The target is a BACON domain-containing protein from Bacteroidota.

Target sequence: MKTRKKKITSLFILTMISLAFTACSKDDGGSDNVPNASVHKMILKAETSGSTIHHILYGYDDEMTSVSGISETSWTSQEIVLPENASVANFTANAVGVNDASTLKLQIFIDGVLKKEEVGTGTILSVRTHHNLR

Starting binder: DELLKKEAKKQLKEAIKEQGKKFGPKKDAKEVVDYVKNNPESLNMYNAFSLKVDVAIDNGKPDFLKSLLEKFKGSKSFAKFLKV

All structures and binding outcomes here are computed predictions, not laboratory measurements.

## Trial 1: N44D

True or false: N44D is predicted to favor binding over the starting design.

Prediction: True. On binder helix 3, Asn44 hydrogen-bonds to target His55. Asp44 keeps that bond and adds one to target Ser66, plausibly because both carboxylate oxygens are good acceptors. N44D carries forward.

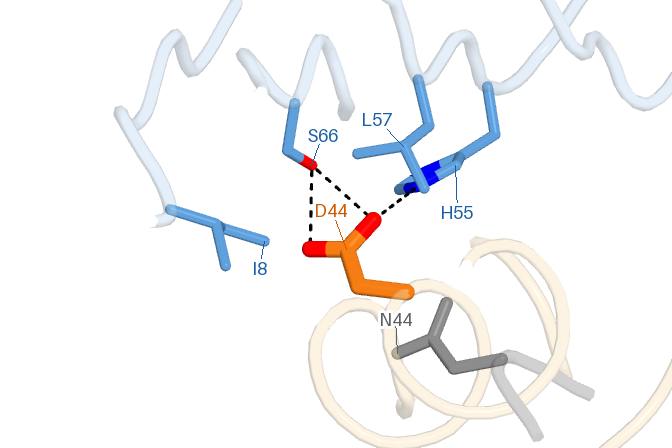
N44D, with the old side chain gray, the new one orange, and target residues including His55, Leu57 and Ser66 blue. Each close-up shows one of several predicted models, with close polar atoms joined by dashes; some don't hold up in repeat predictions, and the text doesn't count them.

## Trial 2: L51F/K52Q/K83V

What does L51F/K52Q/K83V do to predicted affinity?

Prediction: It falls sharply, and the binder cannot be placed reliably. Beforehand, binder Leu51 rests against target Asn90, Thr92 and Arg128, Lys52 forms a salt bridge with target Asp62, and Lys83 has no stable contact. Crowding or the lost charge pair could matter, but the effects cannot be separated.

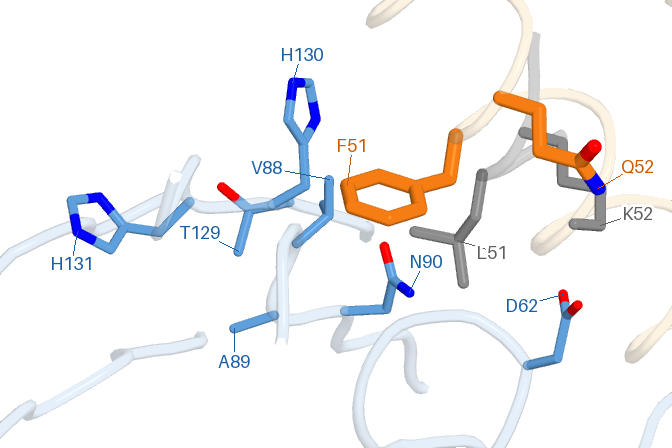
L51F and K52Q overlaid on the earlier pose, near target Asp62, Val88, Asn90 and His130.

## Trial 3: N59Y

Does N59Y compromise modelled recognition of the target?

Prediction: Yes, severely. Binder Asn59 hydrogen-bonds to target Asn132, whereas the tyrosine variant finds no convincing binding position. The bulky ring may not fit where a small amide does.

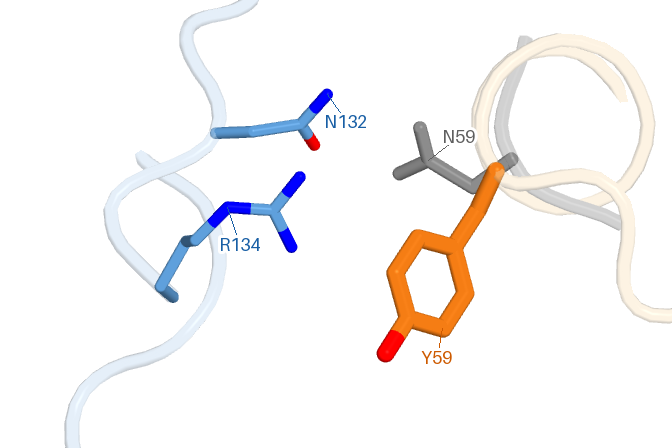
N59Y overlaid on the earlier pose, beside target Asn132 and Arg134.

## Trial 4: N47R/L82I

Is N47R/L82I predicted to make the better binder?

Prediction: No, a worse one. Like Asn47, binder Arg47 touches target Thr92 and hydrogen-bonds to Asn94. It adds a bond to target Ser126 but brings positive charge near Arg128, where repulsion may outweigh the gain. The binder also shifts and its Ile82 newly meets target Asp62, so the cause is uncertain.

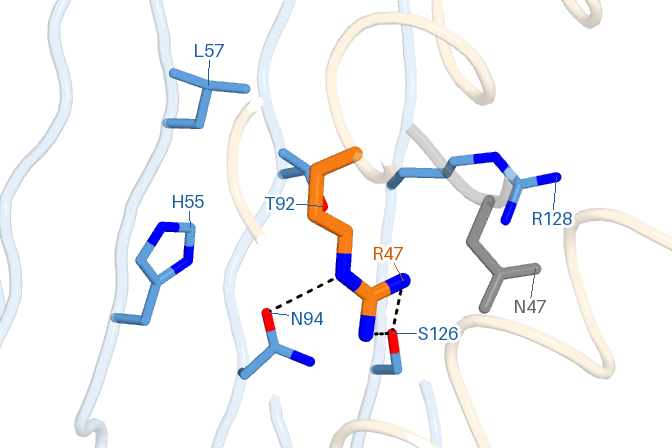
N47R with target Thr92, Asn94, Ser126 and Arg128.

## Trial 5: V36F

True or false: relative to the best design so far, V36F is expected to favor binding.

Prediction: False; binding is about the same. Binder Val36 touches target His54 and His55, while Phe36 has no lasting contact. Other changes in helix 2 may compensate: binder Lys37 reaches target His54, and binder Ala29 replaces Val32 against target Ile124. Val36 stays.

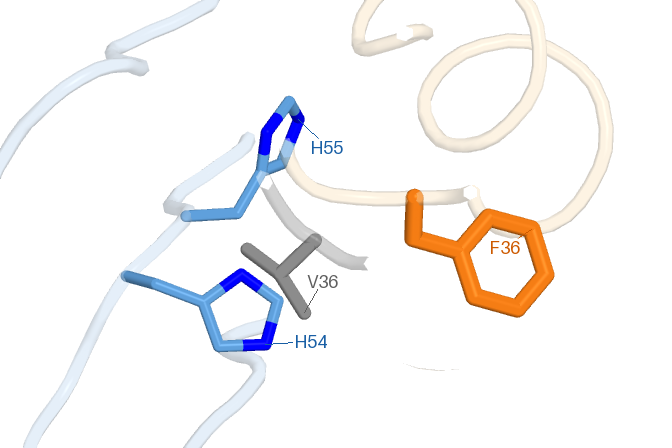
V36F with target His54 and His55.

## Trial 6: V55I/D58G

What does V55I/D58G do to computed affinity?

Prediction: It drops steeply, leaving no trustworthy pose. Binder Val55 normally sits against target Val88 and His130, while Asp58 hydrogen-bonds to target His130 and Asn132. Glycine removes that carboxylate and tends to loosen helices, though V55I could also contribute.

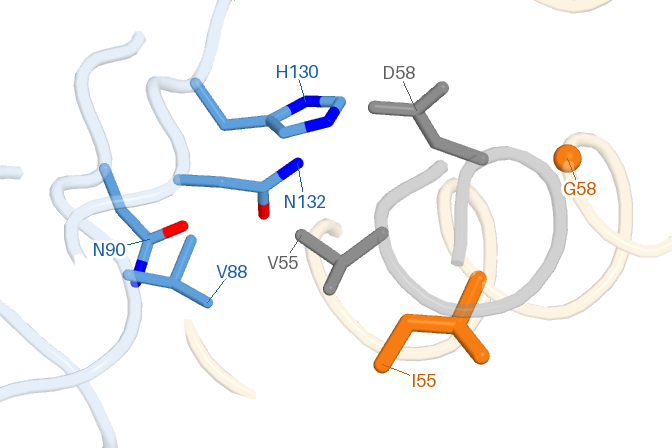
V55I/D58G overlaid on the earlier pose, with target Val88, Asn90, His130 and Asn132.

## Trial 7: S50L

Does S50L compromise predicted recognition?

Prediction: No, recognition improves greatly. Binder Ser50 and Leu50 both lie against target Arg128, but leucine probably covers the arginine's hydrocarbon stem better.

The binder also repositions. Its helix 2 residues Val32, Val33 and Val36 release target Ile124, Val96 and His54, respectively. Helix 1 moves in, with binder Leu3 and Glu7 on target Ile124, and binder Leu4 on target Asn94. The best design so far is now N44D/S50L.

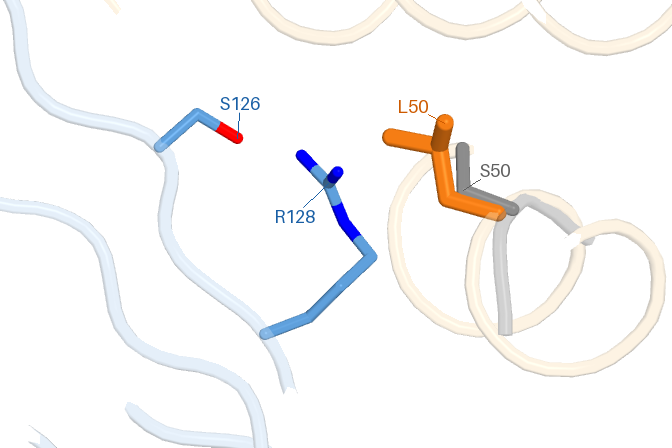
S50L with target Ser126 and Arg128.

## Trial 8: V55I

Is the V55I variant predicted to be the better binder?

Prediction: No, it is far worse. Binder Ile55 adds a methylene group but touches target Val88 and His130 just as valine does. The contacts do not explain the drop.

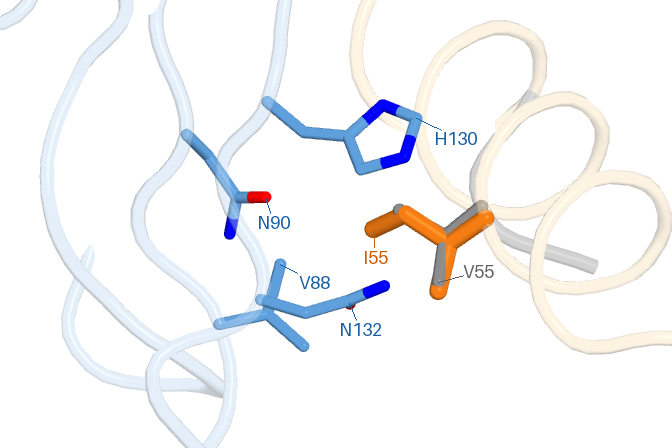
V55I with target Val88, Asn90, His130 and Asn132.

## Trial 9: V55I/D63P

True or false: V55I/D63P is predicted to favor binding over the best design so far.

Prediction: False; it strongly disfavors binding. Binder Ile55 retains target Val88 and His130, and binder loop position 63 has no stable contact before or after. Yet the pose changes: helix 1 loses target Ile124 and Asn94, and helix 2 returns.

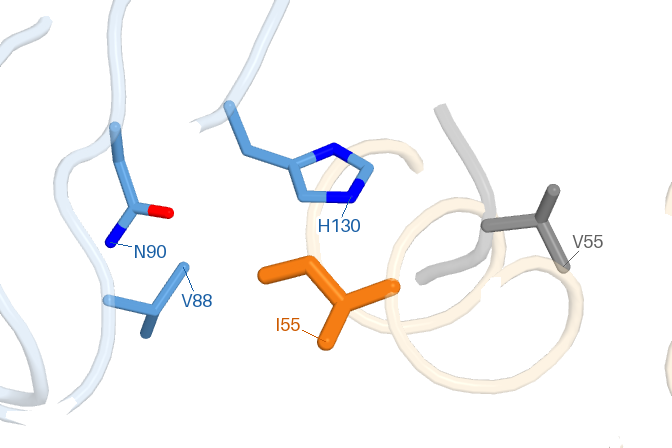
V55I with target Val88, Asn90 and His130.

## Trial 10: D63P

What does D63P alone do to modelled affinity?

Prediction: It lowers it sharply. Neither Asp63 nor Pro63 steadily touches the target, but binder helix 2 again takes over from helix 1. Proline restricts the backbone, so it may act indirectly, in a way that depends on the rest of the sequence.

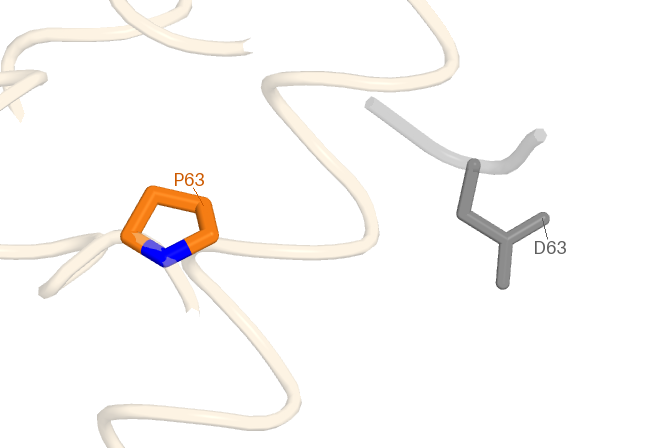
D63P, with no target residue close enough to draw.

## Trial 11: A48L/V55P

Does A48L/V55P compromise predicted recognition?

Prediction: Yes, badly. Binder Ala48 only grazes target Leu57, while Leu48 reaches both Leu57 and Met64. However, binder Pro55 loses target Val88, keeping only His130, and helix 1 contacts give way to helix 2 contacts. Proline may distort helix 3, though neither mutation is tested alone.

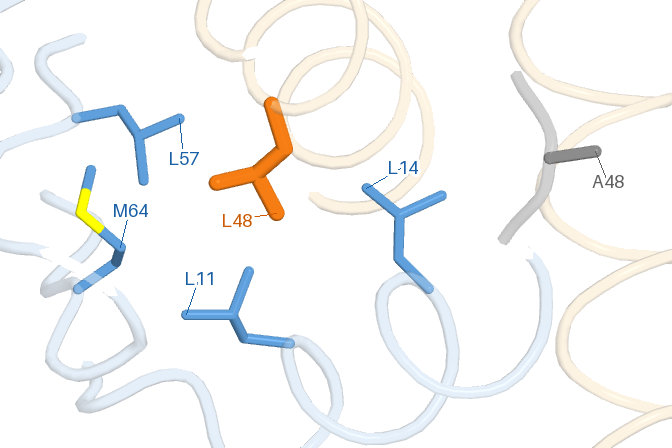
A48L with target residues including Leu57 and Met64.

## Trial 12: E7I

Is the E7I variant expected to be the better binder?

Prediction: No, it is worse. Binder Glu7 leans on target Ile124, but Ile7 finds no steady partner. As the pose shifts, binder Leu3 and Leu4 lose their packing, and Gln11 loses a hydrogen bond to target Arg128. Hydrophobicity alone seems insufficient here.

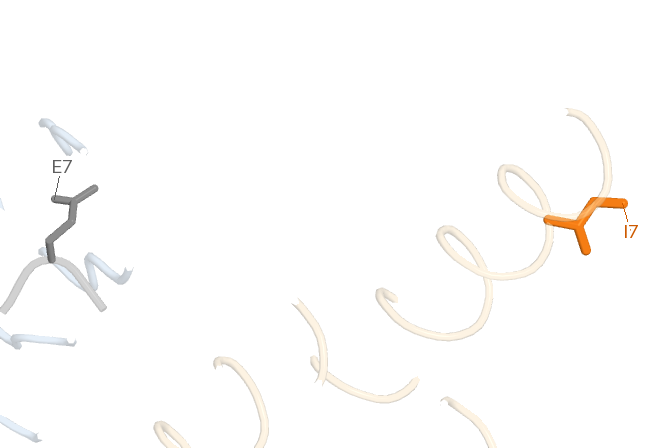
E7I, with no target residue close enough to draw.

## Trial 13: P25Q/V55I

True or false: relative to the best design so far, P25Q/V55I is predicted to favor binding.

Prediction: True. Binder Ile55 keeps target Val88 and His130, although binder Asp58 loses its bond to target Asn132. Loop position 25 of the binder has no stable contact either way. Since V55I alone fares far worse, P25Q appears to make the difference in this pairing, for reasons the contacts do not reveal. Both mutations carry forward.

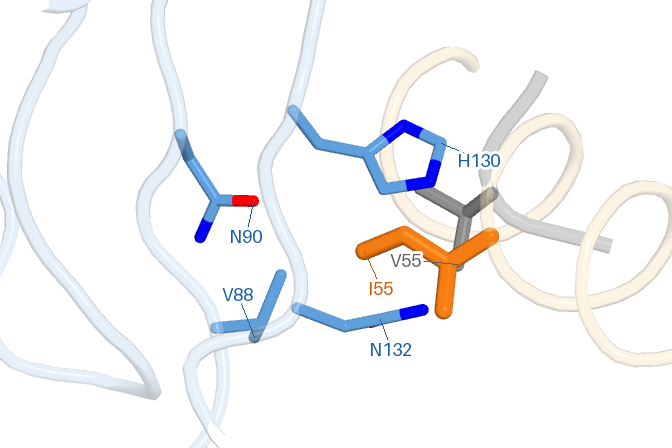
V55I beside target Val88, Asn90, His130 and Asn132.

## Trial 14: V33I/D63P

What does V33I/D63P do to predicted affinity?

Prediction: It falls a long way. Unlike Val33, binder Ile33 settles against target His54, while Pro63 gains no steady contact. Binder Val36 returns to target His54 and His55, and helix 1 loses its packing. This resembles the shift with D63P alone, so V33I need not be responsible.

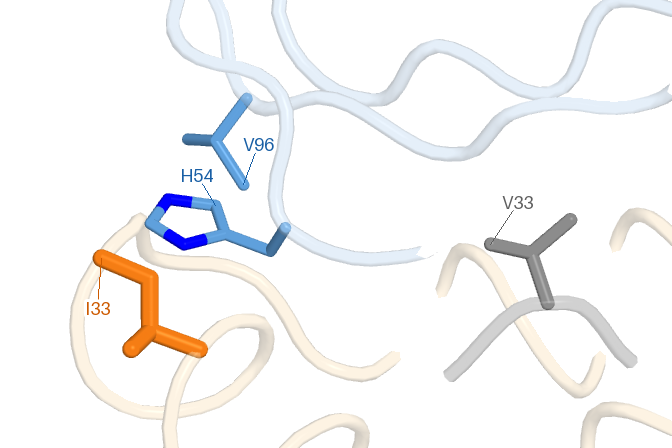
V33I with target His54 and Val96.

## Trial 15: E7F/P40S/D63P

Does E7F/P40S/D63P compromise modelled recognition?

Prediction: No, recognition improves. Binder Phe7 keeps glutamate's contact with target Ile124, and loop positions 40 and 63 remain without stable partners. Binder Gln11 leaves target Arg128 to lie against Ile124 and hydrogen-bond to its backbone. Binder Leu3 releases target Ile124, and Leu4 moves from target Asn94 to His54.

A flat aromatic ring may cover target Ile124 better than glutamate or branched isoleucine does, but no single mutation can take the credit. All three carry forward, including the previously costly D63P.

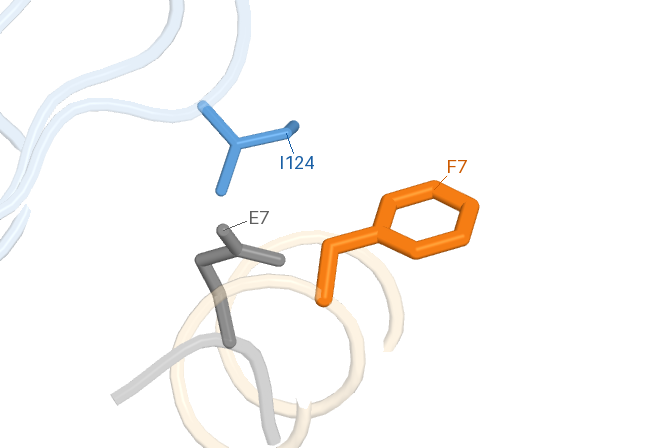
E7F with target Ile124.

## Trial 16: L51S

Is the L51S variant predicted to be the better binder?

Prediction: No, it is worse. Binder Leu51 presses against target Asn90 and Thr92, which Ser51 only brushes. Binder Gln11 and Asp58 also lose hydrogen bonds to target Ile124 and Asn132, respectively, and binder Asp54 loses its salt bridge to target Arg128. Leucine's bulk probably steadies these polar contacts, and Leu51 stays.

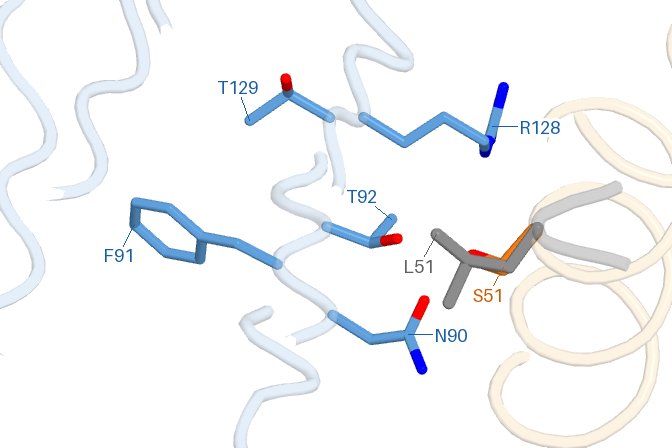
L51S with target residues including Asn90, Thr92 and Arg128.

## What this target wants

The overall best design carries E7F/P25Q/P40S/N44D/S50L/V55I/D63P. It is predicted to bind far better than the starting design, with a confidently modelled interface.

Final binder: DELLKKFAKKQLKEAIKEQGKKFGQKKDAKEVVDYVKNNSESLDMYNAFLLKVDIAIDNGKPPFLKSLLEKFKGSKSFAKFLKV

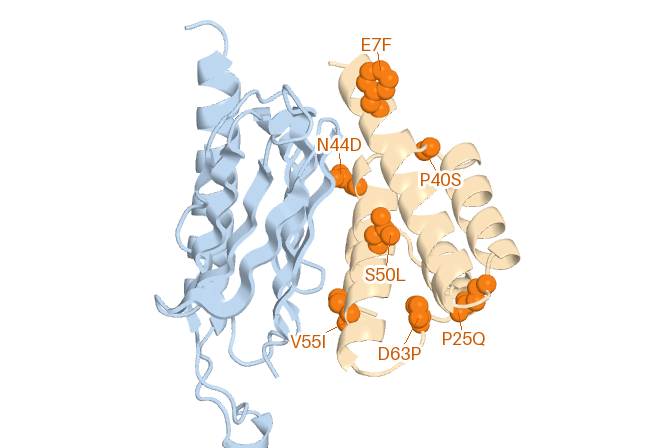
The final complex, with the target pale blue, the binder pale orange and mutated side chains as orange spheres.

The predictions favor binder helix 3 lying on the target's strands with an aliphatic center: Leu50 on target Arg128, Leu51 on target Asn90 and Thr92, and Ile55 (favored only alongside P25Q) on target Val88 and His130. Around these they favor short polar side chains: Asp44 for target His55 and Ser66, Asn47 for target Asn94, Asp54 for target Arg128, and Asp58 and Asn59 for target Asn132.

On binder helix 1, aromatic Phe7 and polar Gln11 hold target Ile124, while Leu4 covers target His54 and Val96. On helix 5, hydrophobic Phe78 and Leu82 meet target Leu57 and Met64, and Lys80 pairs with target Asp62.

The predictions argue against serine at binder position 51, tyrosine at 59 and mutations that dislodge helix 1. More tentatively, they disfavor glycine or proline in helix 3 and positive charge near target Arg128. Loop mutations are best judged in context, since they can change predicted binding without steadily touching the target.